# Side-chain replacements in a nanobody against nitrogen regulatory protein PII

The target is nitrogen regulatory protein PII, a small signalling protein that helps cells coordinate nitrogen metabolism.

Target sequence: MKLVKAVIRPEKLYDVMKALEKDGFKGITVMDVVGRGKEGGIQVGDKSYDELAKTLIMIAVEDKQVGKVVEIITKYANTGMFGDGKVFVCQLDEVWTIRTKKKELGVA

The site spans a helical patch and the neighbouring strands, where exposed hydrophobic side chains lie among acidic ones. The binder is a nanobody of 115 residues, with three variable loops (CDR1, CDR2 and CDR3) on a supporting framework.

Starting binder sequence: QVQLQESGGGLVQAGGSLRLSCAVSGIISSINYAYWYRQAPGKQRELVAIILRSGRRIYADSAKGRFTISRDNTKNTVYLQMDNLKPEDTAVYYCNALVRSEFYWGQGTQVTVSS

Structure prediction before any mutation:
């Protein structure tokens, strides 16, 4: 199992979530975050504090699903401009469902 | 069930102002994100403004300096104050909100700016 963490522009959240749900990925967690990129030498115009605001989404997936999830996120979150964010793919050892107090055998 | 109802649209002369409201009903929790979009005839829907859970506000270039998004959590209502309106602002304006982990849309309200 993998935990996919994506830092995206807040304005892309709807399109990303809709596309993920269409392909059956429904267990999505969303958080407001503040991000600062390390784009040395990039062309960044005058920016308000609001351009640091990003949205973090988290989704647990099976290993073979990672490629599809990353493809969807990068497709629907992309503007081609600096500040589009990043997708992090993390190893996920265990998932426990609080309601049932049980360890999951998979993400489905 | 969560429902969104826009109001406050109408006909206004260029240079005028309107305040749109988006009343969110059927919720136990607060609104997470709220968005205003607009769609002119024959054009694609475009983002106008966002207010985040933190209260941070993000505007499209076309809206900066003229439009202000806000919300009143006690009334579960999102607002769009539109000042110095131009004929190119003529569109159907849609409210979109993230409540819990689901997005909901209103039916839209027509804004018409005459020259």
């Amino acid at each position: 199992m993998k935990l996919v963490k994506a830092v995206i522009r807040p304005e892309k959240l709807y399109d990303v979530m809709k596309a993920l749900e269409k392909d059956g990925f429904k267990g999505i967690t969303v958080m407001d975050v503040v991000g600062r990129g390390k784009e040395g030498g990039i062309q960044v115009g005058d920016k308000s504090y609001d351009e640091l605001a990003k949205t973090l989404i988290m989704i647990a997936v099976e290993d073979k699903q990672v490629g599809k999830v990353v493809e969807i996120i990068t497709k629907y979150a992309n503007t081609g401009m600096f500040g589009d964010g990043k997708v992090f793919v993390c190893q996920l050892d265990e998932v426990w469902t609080i309601r049932t107090k049980k360890k999951e055998l998979g993400v489905a | 069930q969560v429902q969104l109802q826009e109001s406050g649209g109408g006909l206004v002369q260029a240079g005028g102002s309107l305040r749109l409201s988006c009343a969110v009903s059927g919720i136990i929790s607060s609104i997470n994100y709220a968005y205003w979009y607009r769609q002119a005839p024959g054009k694609q829907r475009e983002l106008v403004a966002i207010i985040l859970r933190s209260g941070r506000r993000i505007y499209a270039d076309s809206a900066k300096g003229r439009f202000t998004i806000s919300r009143d959590n006690t009334k579960n209502t999102v607002y769009l104050q539109m000042d110095n309106l131009k004929p190119e602002d003529t569109a159907v304006y849609y409210c979109n909100a993230l409540v819990r982990s689901e997005f909901y849309w209103g039916q839209g309200t027509q804004v018409t700016v005459s020259s």

Residues are numbered sequentially along each chain, without an antibody numbering scheme. All structures and outcomes here are computed predictions, and none has been checked by experiment.

On the target, Pro10, Glu11, Leu13, Tyr14, Met17 and Glu21 form the helical patch. The strands contribute Val30, Asp32, Ala53, Lys54 and Thr55, with Asp50 and Glu51 nearby. The binder's CDR1 and CDR2 gather around target Pro10 and Asp32, while CDR3 faces Leu13, Tyr14 and Met17. From the framework, Leu47 rests against target Glu11 and Trp105 against target Tyr14.

Each trial modifies the best design so far, called the incumbent, and is compared with it.

## Trial 1: F103L

F103L is expected to reduce affinity. In CDR3, Phe103 packs against target Leu13, Tyr14 and Met17, whereas the leucine variant cannot be placed reliably on the target. Leucine is also hydrophobic, so this patch probably needs the size or flat face of the ring. The starting design remains the incumbent.

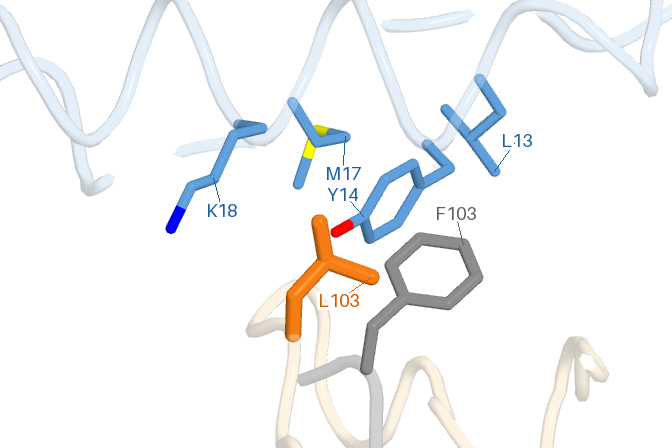
F103L is shown beside target Leu13, Tyr14 and Met17, with the old side chain gray, the new one orange and target residues blue. Each close-up shows one of several predicted models, with close polar atoms joined by dashes; the text counts only contacts that most of the models share.

## Trial 2: Y35W

Y35W brings a predicted loss and is dropped. Tyr35 in CDR1 donates a hydrogen bond to the backbone of target Pro10, and with tryptophan the binding geometry becomes uncertain. The bulkier indole holds its donor in a different place, which may put that bond out of reach.

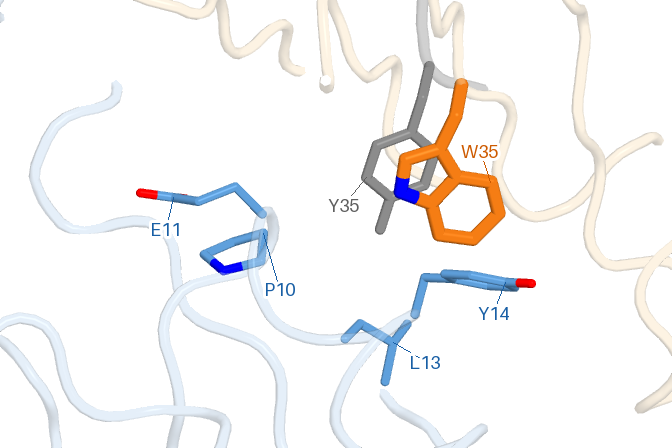
Y35W is shown with target Pro10, Glu11, Leu13 and Tyr14.

## Trial 3: Y33R/L98P

Y33R/L98P is predicted to impair binding and is not kept. Tyr33 in CDR1 lies against target Pro10, Leu13, Asp32 and Thr55, hydrogen bonding to Asp32 and Thr55, while Leu98 in CDR3 only grazes Leu13. The variant yields no dependable complex. Losing the ring could be responsible, as could proline's restriction of the CDR3 backbone.

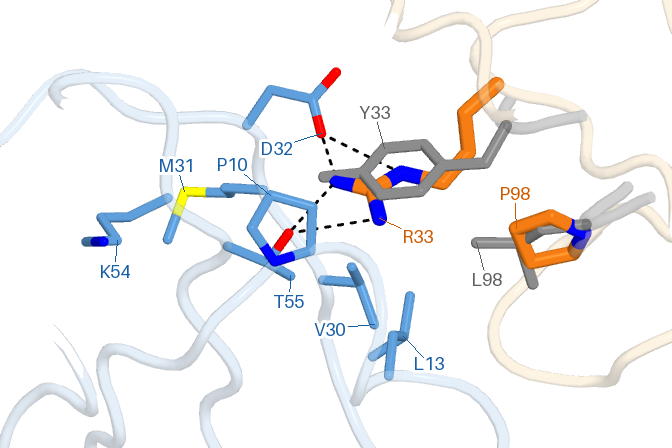
Y33R/L98P appears with target Pro10, Leu13, Asp32 and Thr55.

## Trial 4: I50T/S54D/R56Y

I50T/S54D/R56Y leaves predicted affinity about the same, so the incumbent stays. Within CDR2, Thr50 keeps isoleucine's contact with target Glu11 but loses Pro10, Asp54 gives up a backbone hydrogen bond to target Asp32, and Tyr56 meets target Ala53 as arginine does.

Elsewhere, binder Arg53 trades its backbone hydrogen bond to Asp32 for a salt bridge, and binder Tyr35 gains packing against Glu11. These gains and losses may cancel.

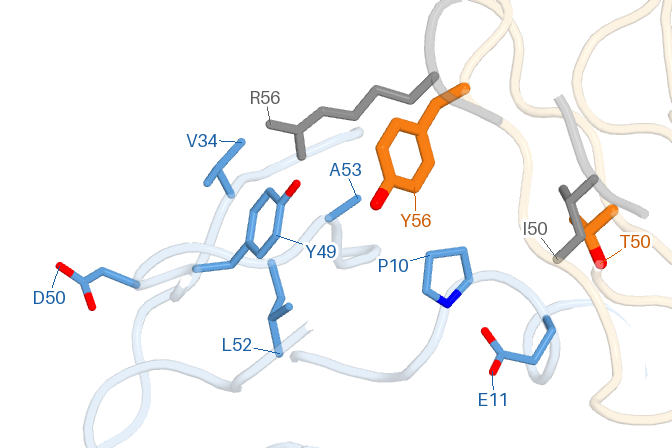
I50T and R56Y are shown with target Pro10, Glu11 and Ala53.

## Trial 5: R56I/S101V

R56I/S101V is expected to make little difference and is not carried forward. Binder Ile56 retains the contact with target Ala53 and adds Asp50. In CDR3, Val101 skims target Met17 and Ile28 much as serine does, and also brushes Glu21. The added hydrophobic surface may be too exposed to contribute much.

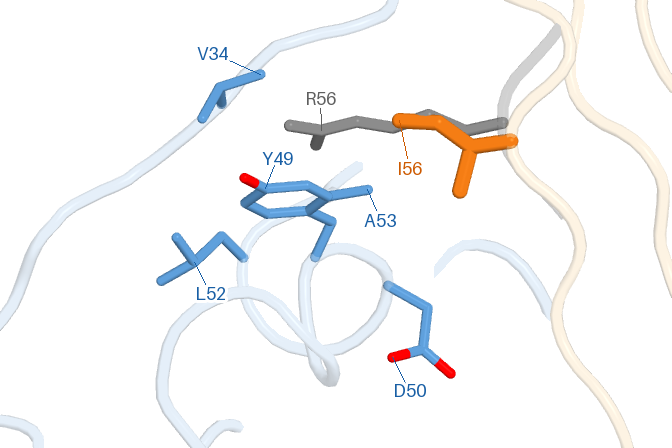
R56I is drawn near target Asp50 and Ala53.

## Trial 6: L52F/R56P/L98V

L52F/R56P/L98V is expected to hurt, and the incumbent stands. Binder Leu52 and Arg56 originally rest on target Pro10 and Ala53 respectively, and binder Leu98 lightly touches Leu13. The variant's placement is unreliable. A rigid ring and a proline could both distort CDR2, but their effects cannot be separated from that of L98V.

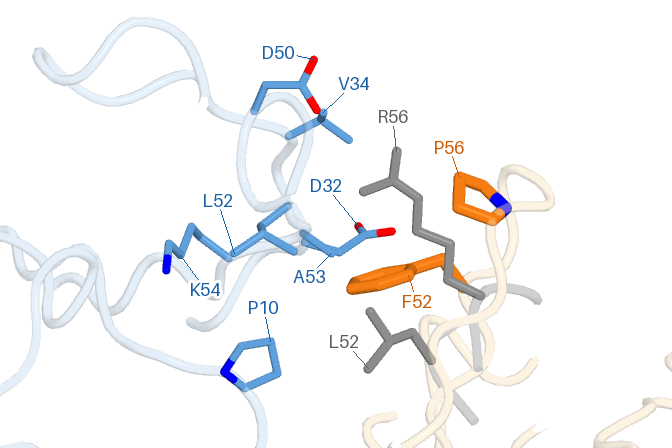
L52F and R56P appear with target Pro10, Asp32 and Ala53.

## Trial 7: L52Y

L52Y is predicted to impair binding and is discarded. Binder Leu52 offers an aliphatic surface to target Pro10, while tyrosine leaves the complex poorly defined. This single replacement suggests that an aromatic ring fits badly here, consistent with the phenylalanine variant in trial 6.

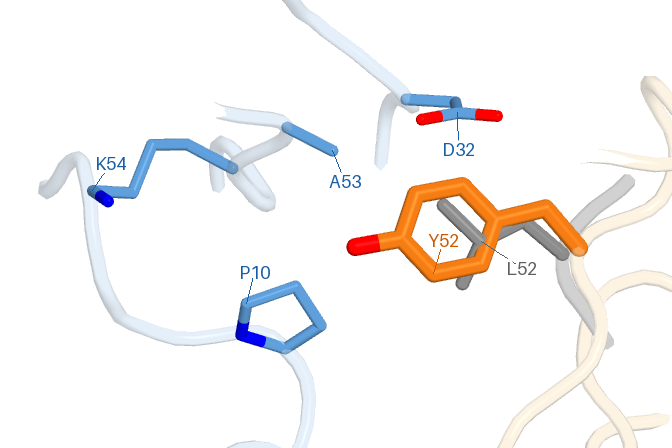
L52Y is shown with target Pro10, Asp32, Ala53 and Lys54.

## Trial 8: Y35I/I50N/E102H

A predicted loss follows Y35I/I50N/E102H, leaving the incumbent unchanged. The binder loses the Tyr35 hydroxyl that bonds to target Pro10 and the nonpolar Ile50 surface that covers Pro10 and Glu11. Replacing CDR3 Glu102 might ease repulsion from target Glu21, but no trustworthy arrangement emerges to show whether it does.

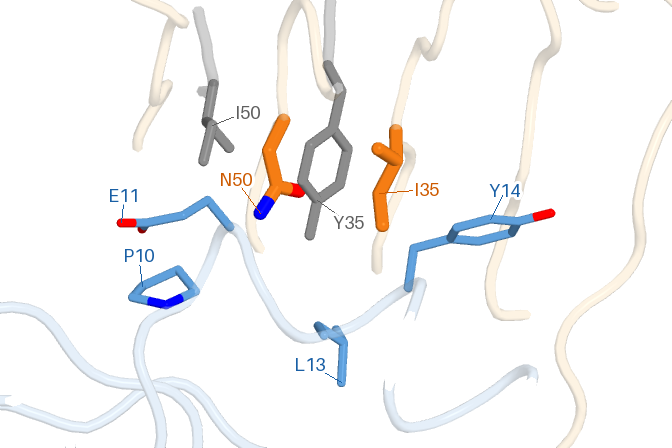
Y35I and I50N are drawn beside target Pro10 and Glu11.

## Trial 9: L52M

L52M is expected to enhance affinity. Binder Met52 preserves leucine's packing against target Pro10 and also reaches Asp32. Methionine is unbranched and flexible, so it can probably follow a surface that leucine covers incompletely and aromatic rings fit poorly. This variant becomes the incumbent.

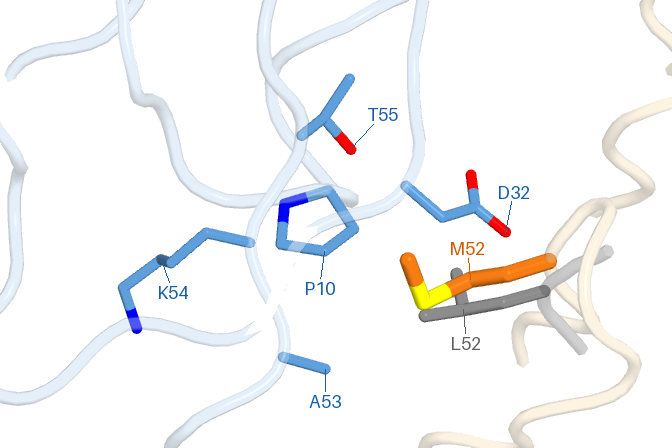
L52M is shown with target Pro10, Asp32 and Ala53.

## Trial 10: Y33R/M52L/V99I

Y33R/M52L/V99I is expected to reduce affinity and is set aside. Like tyrosine, binder Arg33 contacts target Leu13 and hydrogen bonds to Thr55, but it engages Asp32 through a salt bridge. Binder Leu52 keeps Asp32 and loses Pro10, and binder Ser54 loses its packing and side-chain hydrogen bond with Asp32. Position 99 in CDR3 makes no lasting contact either way.

A new salt bridge thus does not ensure a predicted gain, although undoing L52M may account for some of this result.

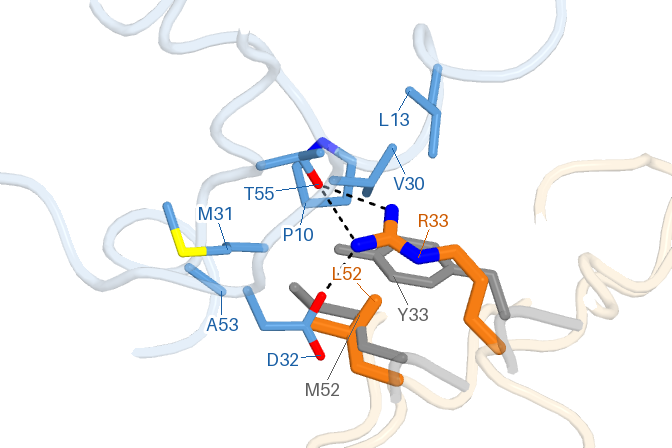
Y33R and M52L appear with target Pro10, Leu13, Asp32 and Thr55.

## Trial 11: R57K

With R57K, predicted binding is essentially unchanged, and the incumbent keeps arginine. Either side chain at this CDR2 position only brushes target Asp50. Preserving the charge at so peripheral a position probably disturbs little.

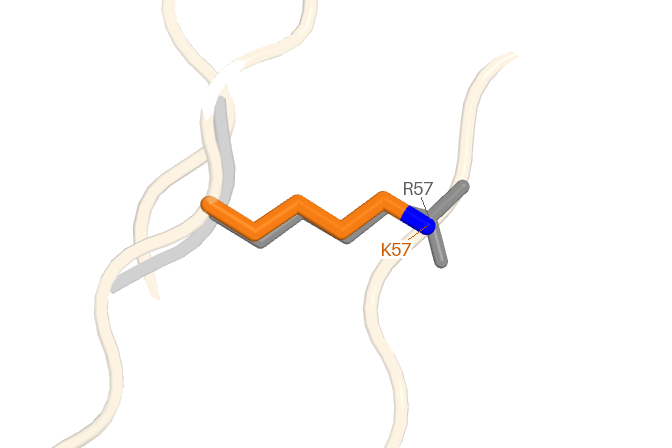
R57K is shown with no target residue close enough to draw.

## Trial 12: Y35I/M52T/R53H

Y35I/M52T/R53H gives a predicted loss and is not retained. Binder Ile35 cannot form tyrosine's hydrogen bond to target Pro10 and merely grazes Tyr14. Binder Thr52 gains a hydrogen bond to target Asp32 but leaves Pro10, while His53 loses its backbone bond to Asp32 and Tyr33 stops packing there.

New contacts appear elsewhere: binder Arg56 and Ser101 bond to the backbones of target Val33 and Ile28 respectively, and binder Leu98 meets Met17. They apparently do not compensate for the changes around Pro10 and Asp32.

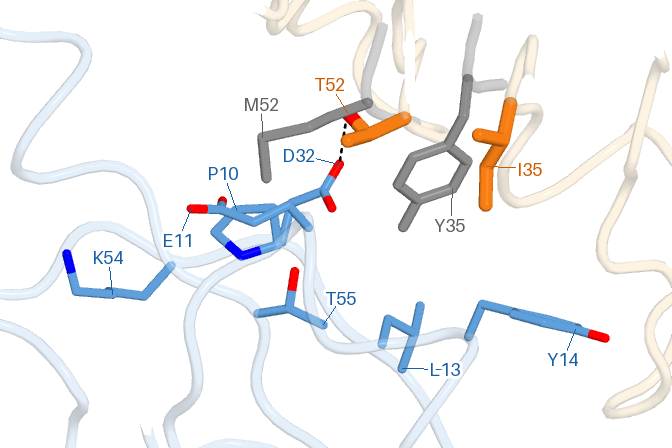
Y35I and M52T are shown with target Pro10, Tyr14 and Asp32.

## Trial 13: R56V/I58K

R56V/I58K is predicted to improve binding. In CDR2, position 56 touches the target only lightly before and after. Lys58 keeps isoleucine's packing against target Pro10 and adds a hydrogen bond to the backbone of Asp50. Lysine's hydrocarbon stem and polar tip plausibly suit this double role, though neither replacement is tested alone. Both join Met52 in the incumbent.

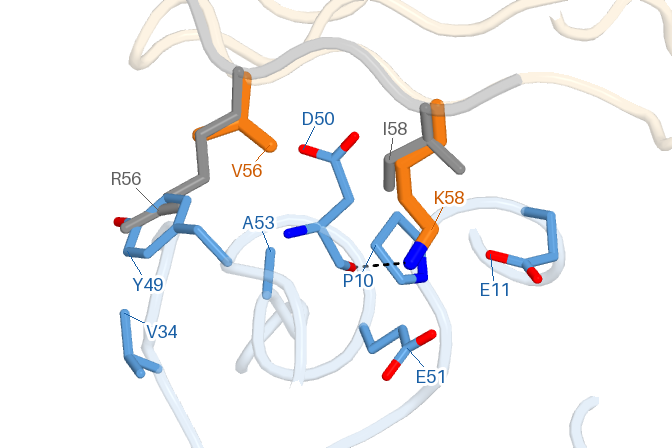
R56V/I58K appears with target Pro10, Glu11, Asp50 and Ala53.

## Trial 14: R53T

R53T is predicted to be roughly neutral and is not adopted. Binder Thr53 makes the same backbone hydrogen bond to target Asp32 as arginine. An interaction made through the main chain can tolerate a new side chain, provided the loop holds its shape.

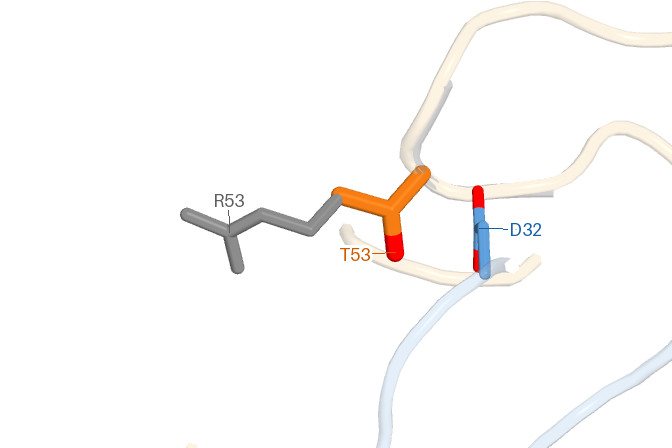
R53T is drawn beside target Asp32.

## Trial 15: I50L/N96D/S101H

I50L/N96D/S101H is expected to hurt, so the incumbent is retained. Binder Leu50 still covers target Pro10 and Glu11. In CDR3, Asp96 stays at the fringe of target Tyr14, and His101 skims Met17 but no longer Ile28. Binder Tyr33 loses packing against Thr55, and binder Lys58 approaches the like charge of target Lys54. These indirect shifts may matter, since the replaced residues' own contacts explain little.

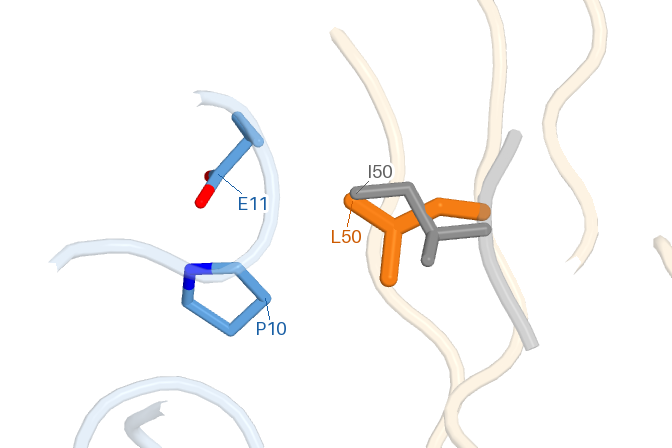
I50L is shown with target Pro10 and Glu11.

## Trial 16: S54E/F103D

S54E/F103D produces a large predicted loss and is discarded. In the incumbent, Ser54 hydrogen bonds to target Asp32 through both backbone and side chain, and Phe103 covers target Leu13, Tyr14 and Met17. No credible complex emerges for the variant. Placing one carboxylate beside Asp32 and another against a hydrophobic patch probably combines repulsion with the cost of stripping water from a charge.

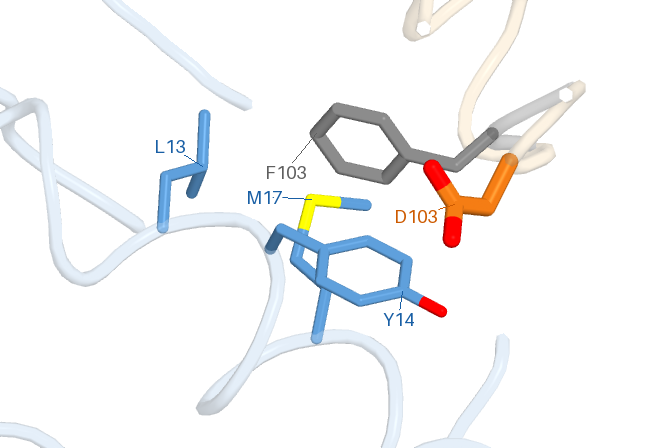
F103D is laid onto the earlier design's pose beside target Leu13, Tyr14 and Met17.

## Trial 17: Y33N/M52G

Y33N/M52G is expected to reduce affinity sharply and is not kept. Binder Tyr33 contacts target Leu13, Val30, Asp32 and Thr55, while Met52 spans target Pro10, Asp32 and Ala53. With both shortened, the binder's position is unresolved. Asparagine probably lacks tyrosine's reach, and glycine offers no side chain to pack.

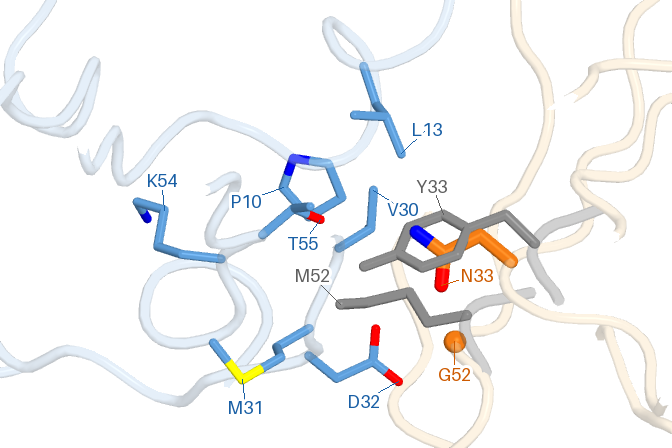
Y33N/M52G appears with target Pro10, Leu13, Asp32 and Thr55.

## Trial 18: R57Y/E102R/F103L

R57Y/E102R/F103L is predicted to impair binding severely, and the incumbent stays. Binder Arg57 has only a glancing contact with target Asp50, and Arg102 could in principle turn repulsion from target Glu21 into attraction. However, F103L again removes the ring over target Leu13, Tyr14 and Met17, a change already unfavourable alone. The modelled complex is too uncertain to explain the greater loss here.

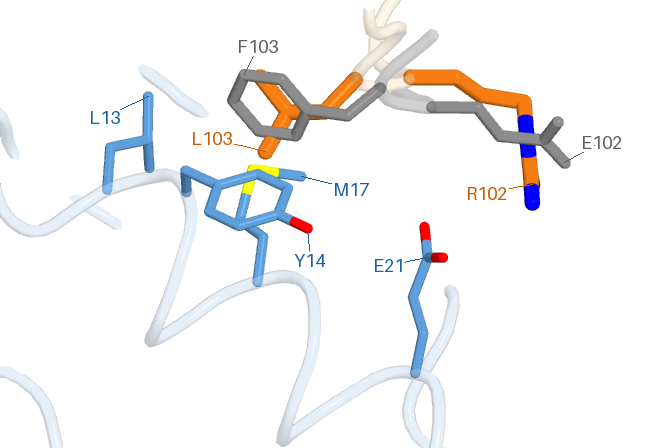
E102R and F103L are shown with target Leu13, Tyr14, Met17 and Glu21.

## Trial 19: A34G/R53Y/S101M

A34G/R53Y/S101M is expected to help, and all three replacements enter the incumbent. Where binder Ser101 only grazes target Met17 and Ile28, Met101 packs against Met17 and Val30. Binder Tyr53 preserves the backbone bond to Asp32, and CDR1 position 34 has no persistent target contact in either form.

Binder Lys58 gains a hydrogen bond to the backbone of target Ala53, though it nears the positive Lys54. Framework Lys64 forms a salt bridge with target Glu51, while binder Tyr33 loses packing against Thr55. Methionine's long nonpolar reach is a plausible source of the gain, but its contribution is not isolated.

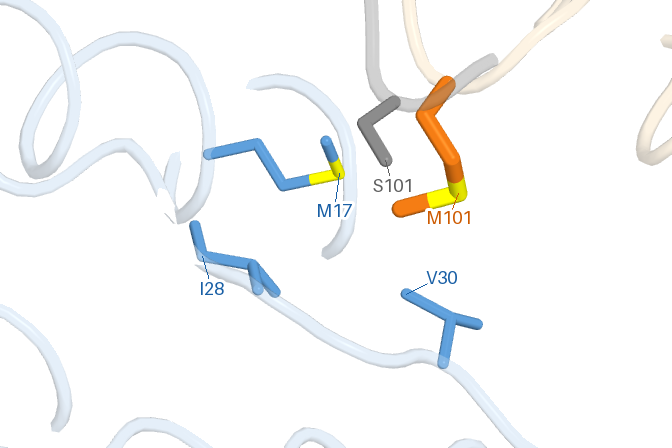
S101M is drawn with target Met17, Ile28 and Val30.

## The resulting design and what the target wants

The best design comes from trial 19 and carries A34G/L52M/R53Y/R56V/I58K/S101M. It shows a large predicted gain over the start, with a confidently modelled interface.

Final binder sequence: QVQLQESGGGLVQAGGSLRLSCAVSGIISSINYGYWYRQAPGKQRELVAIIMYSGVRKYADSAKGRFTISRDNTKNTVYLQMDNLKPEDTAVYYCNALVRMEFYWGQGTQVTVSS

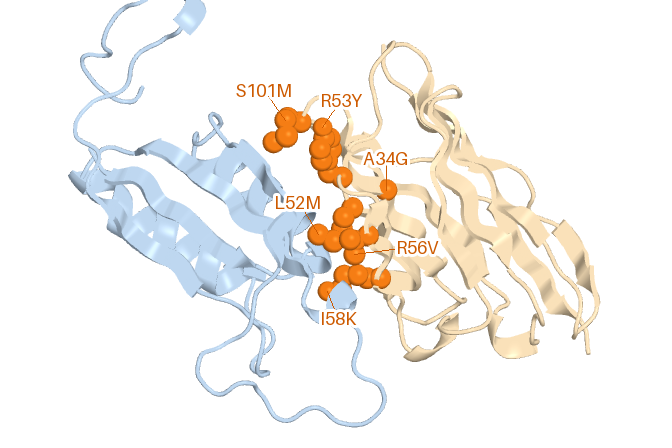
The whole final complex shows the target in pale blue and the binder in pale orange, with side chains that differ from the start as orange spheres.

On the helical patch, the predictions favor an aromatic ring at binder position 103 over target Leu13, Tyr14 and Met17. Binder Trp105 and Leu98 flank it, and a long nonpolar side chain at 101 can extend the packing to target Val30.

Around target Pro10 and Asp32, they favor packing combined with well-placed hydrogen bonds: tyrosines at binder positions 33 and 35, flexible methionine at 52, and a CDR2 backbone that reaches Asp32 from positions 53 and 54. Binder Ile50 and Ser54 fit this arrangement, although both change in one neutral variant. At the acidic edge, binder Lys58 and Lys64 pair with target Glu11 and Glu51 in the final model. Binder positions 53, 56 and 57 accept some variety.

The predictions argue most directly against leucine at binder position 103, tryptophan at 35 and tyrosine at 52. Combined replacements also caution against shrinking positions 33, 35 or 52, introducing proline into the binding loops, and setting a negative charge against the hydrophobic patch.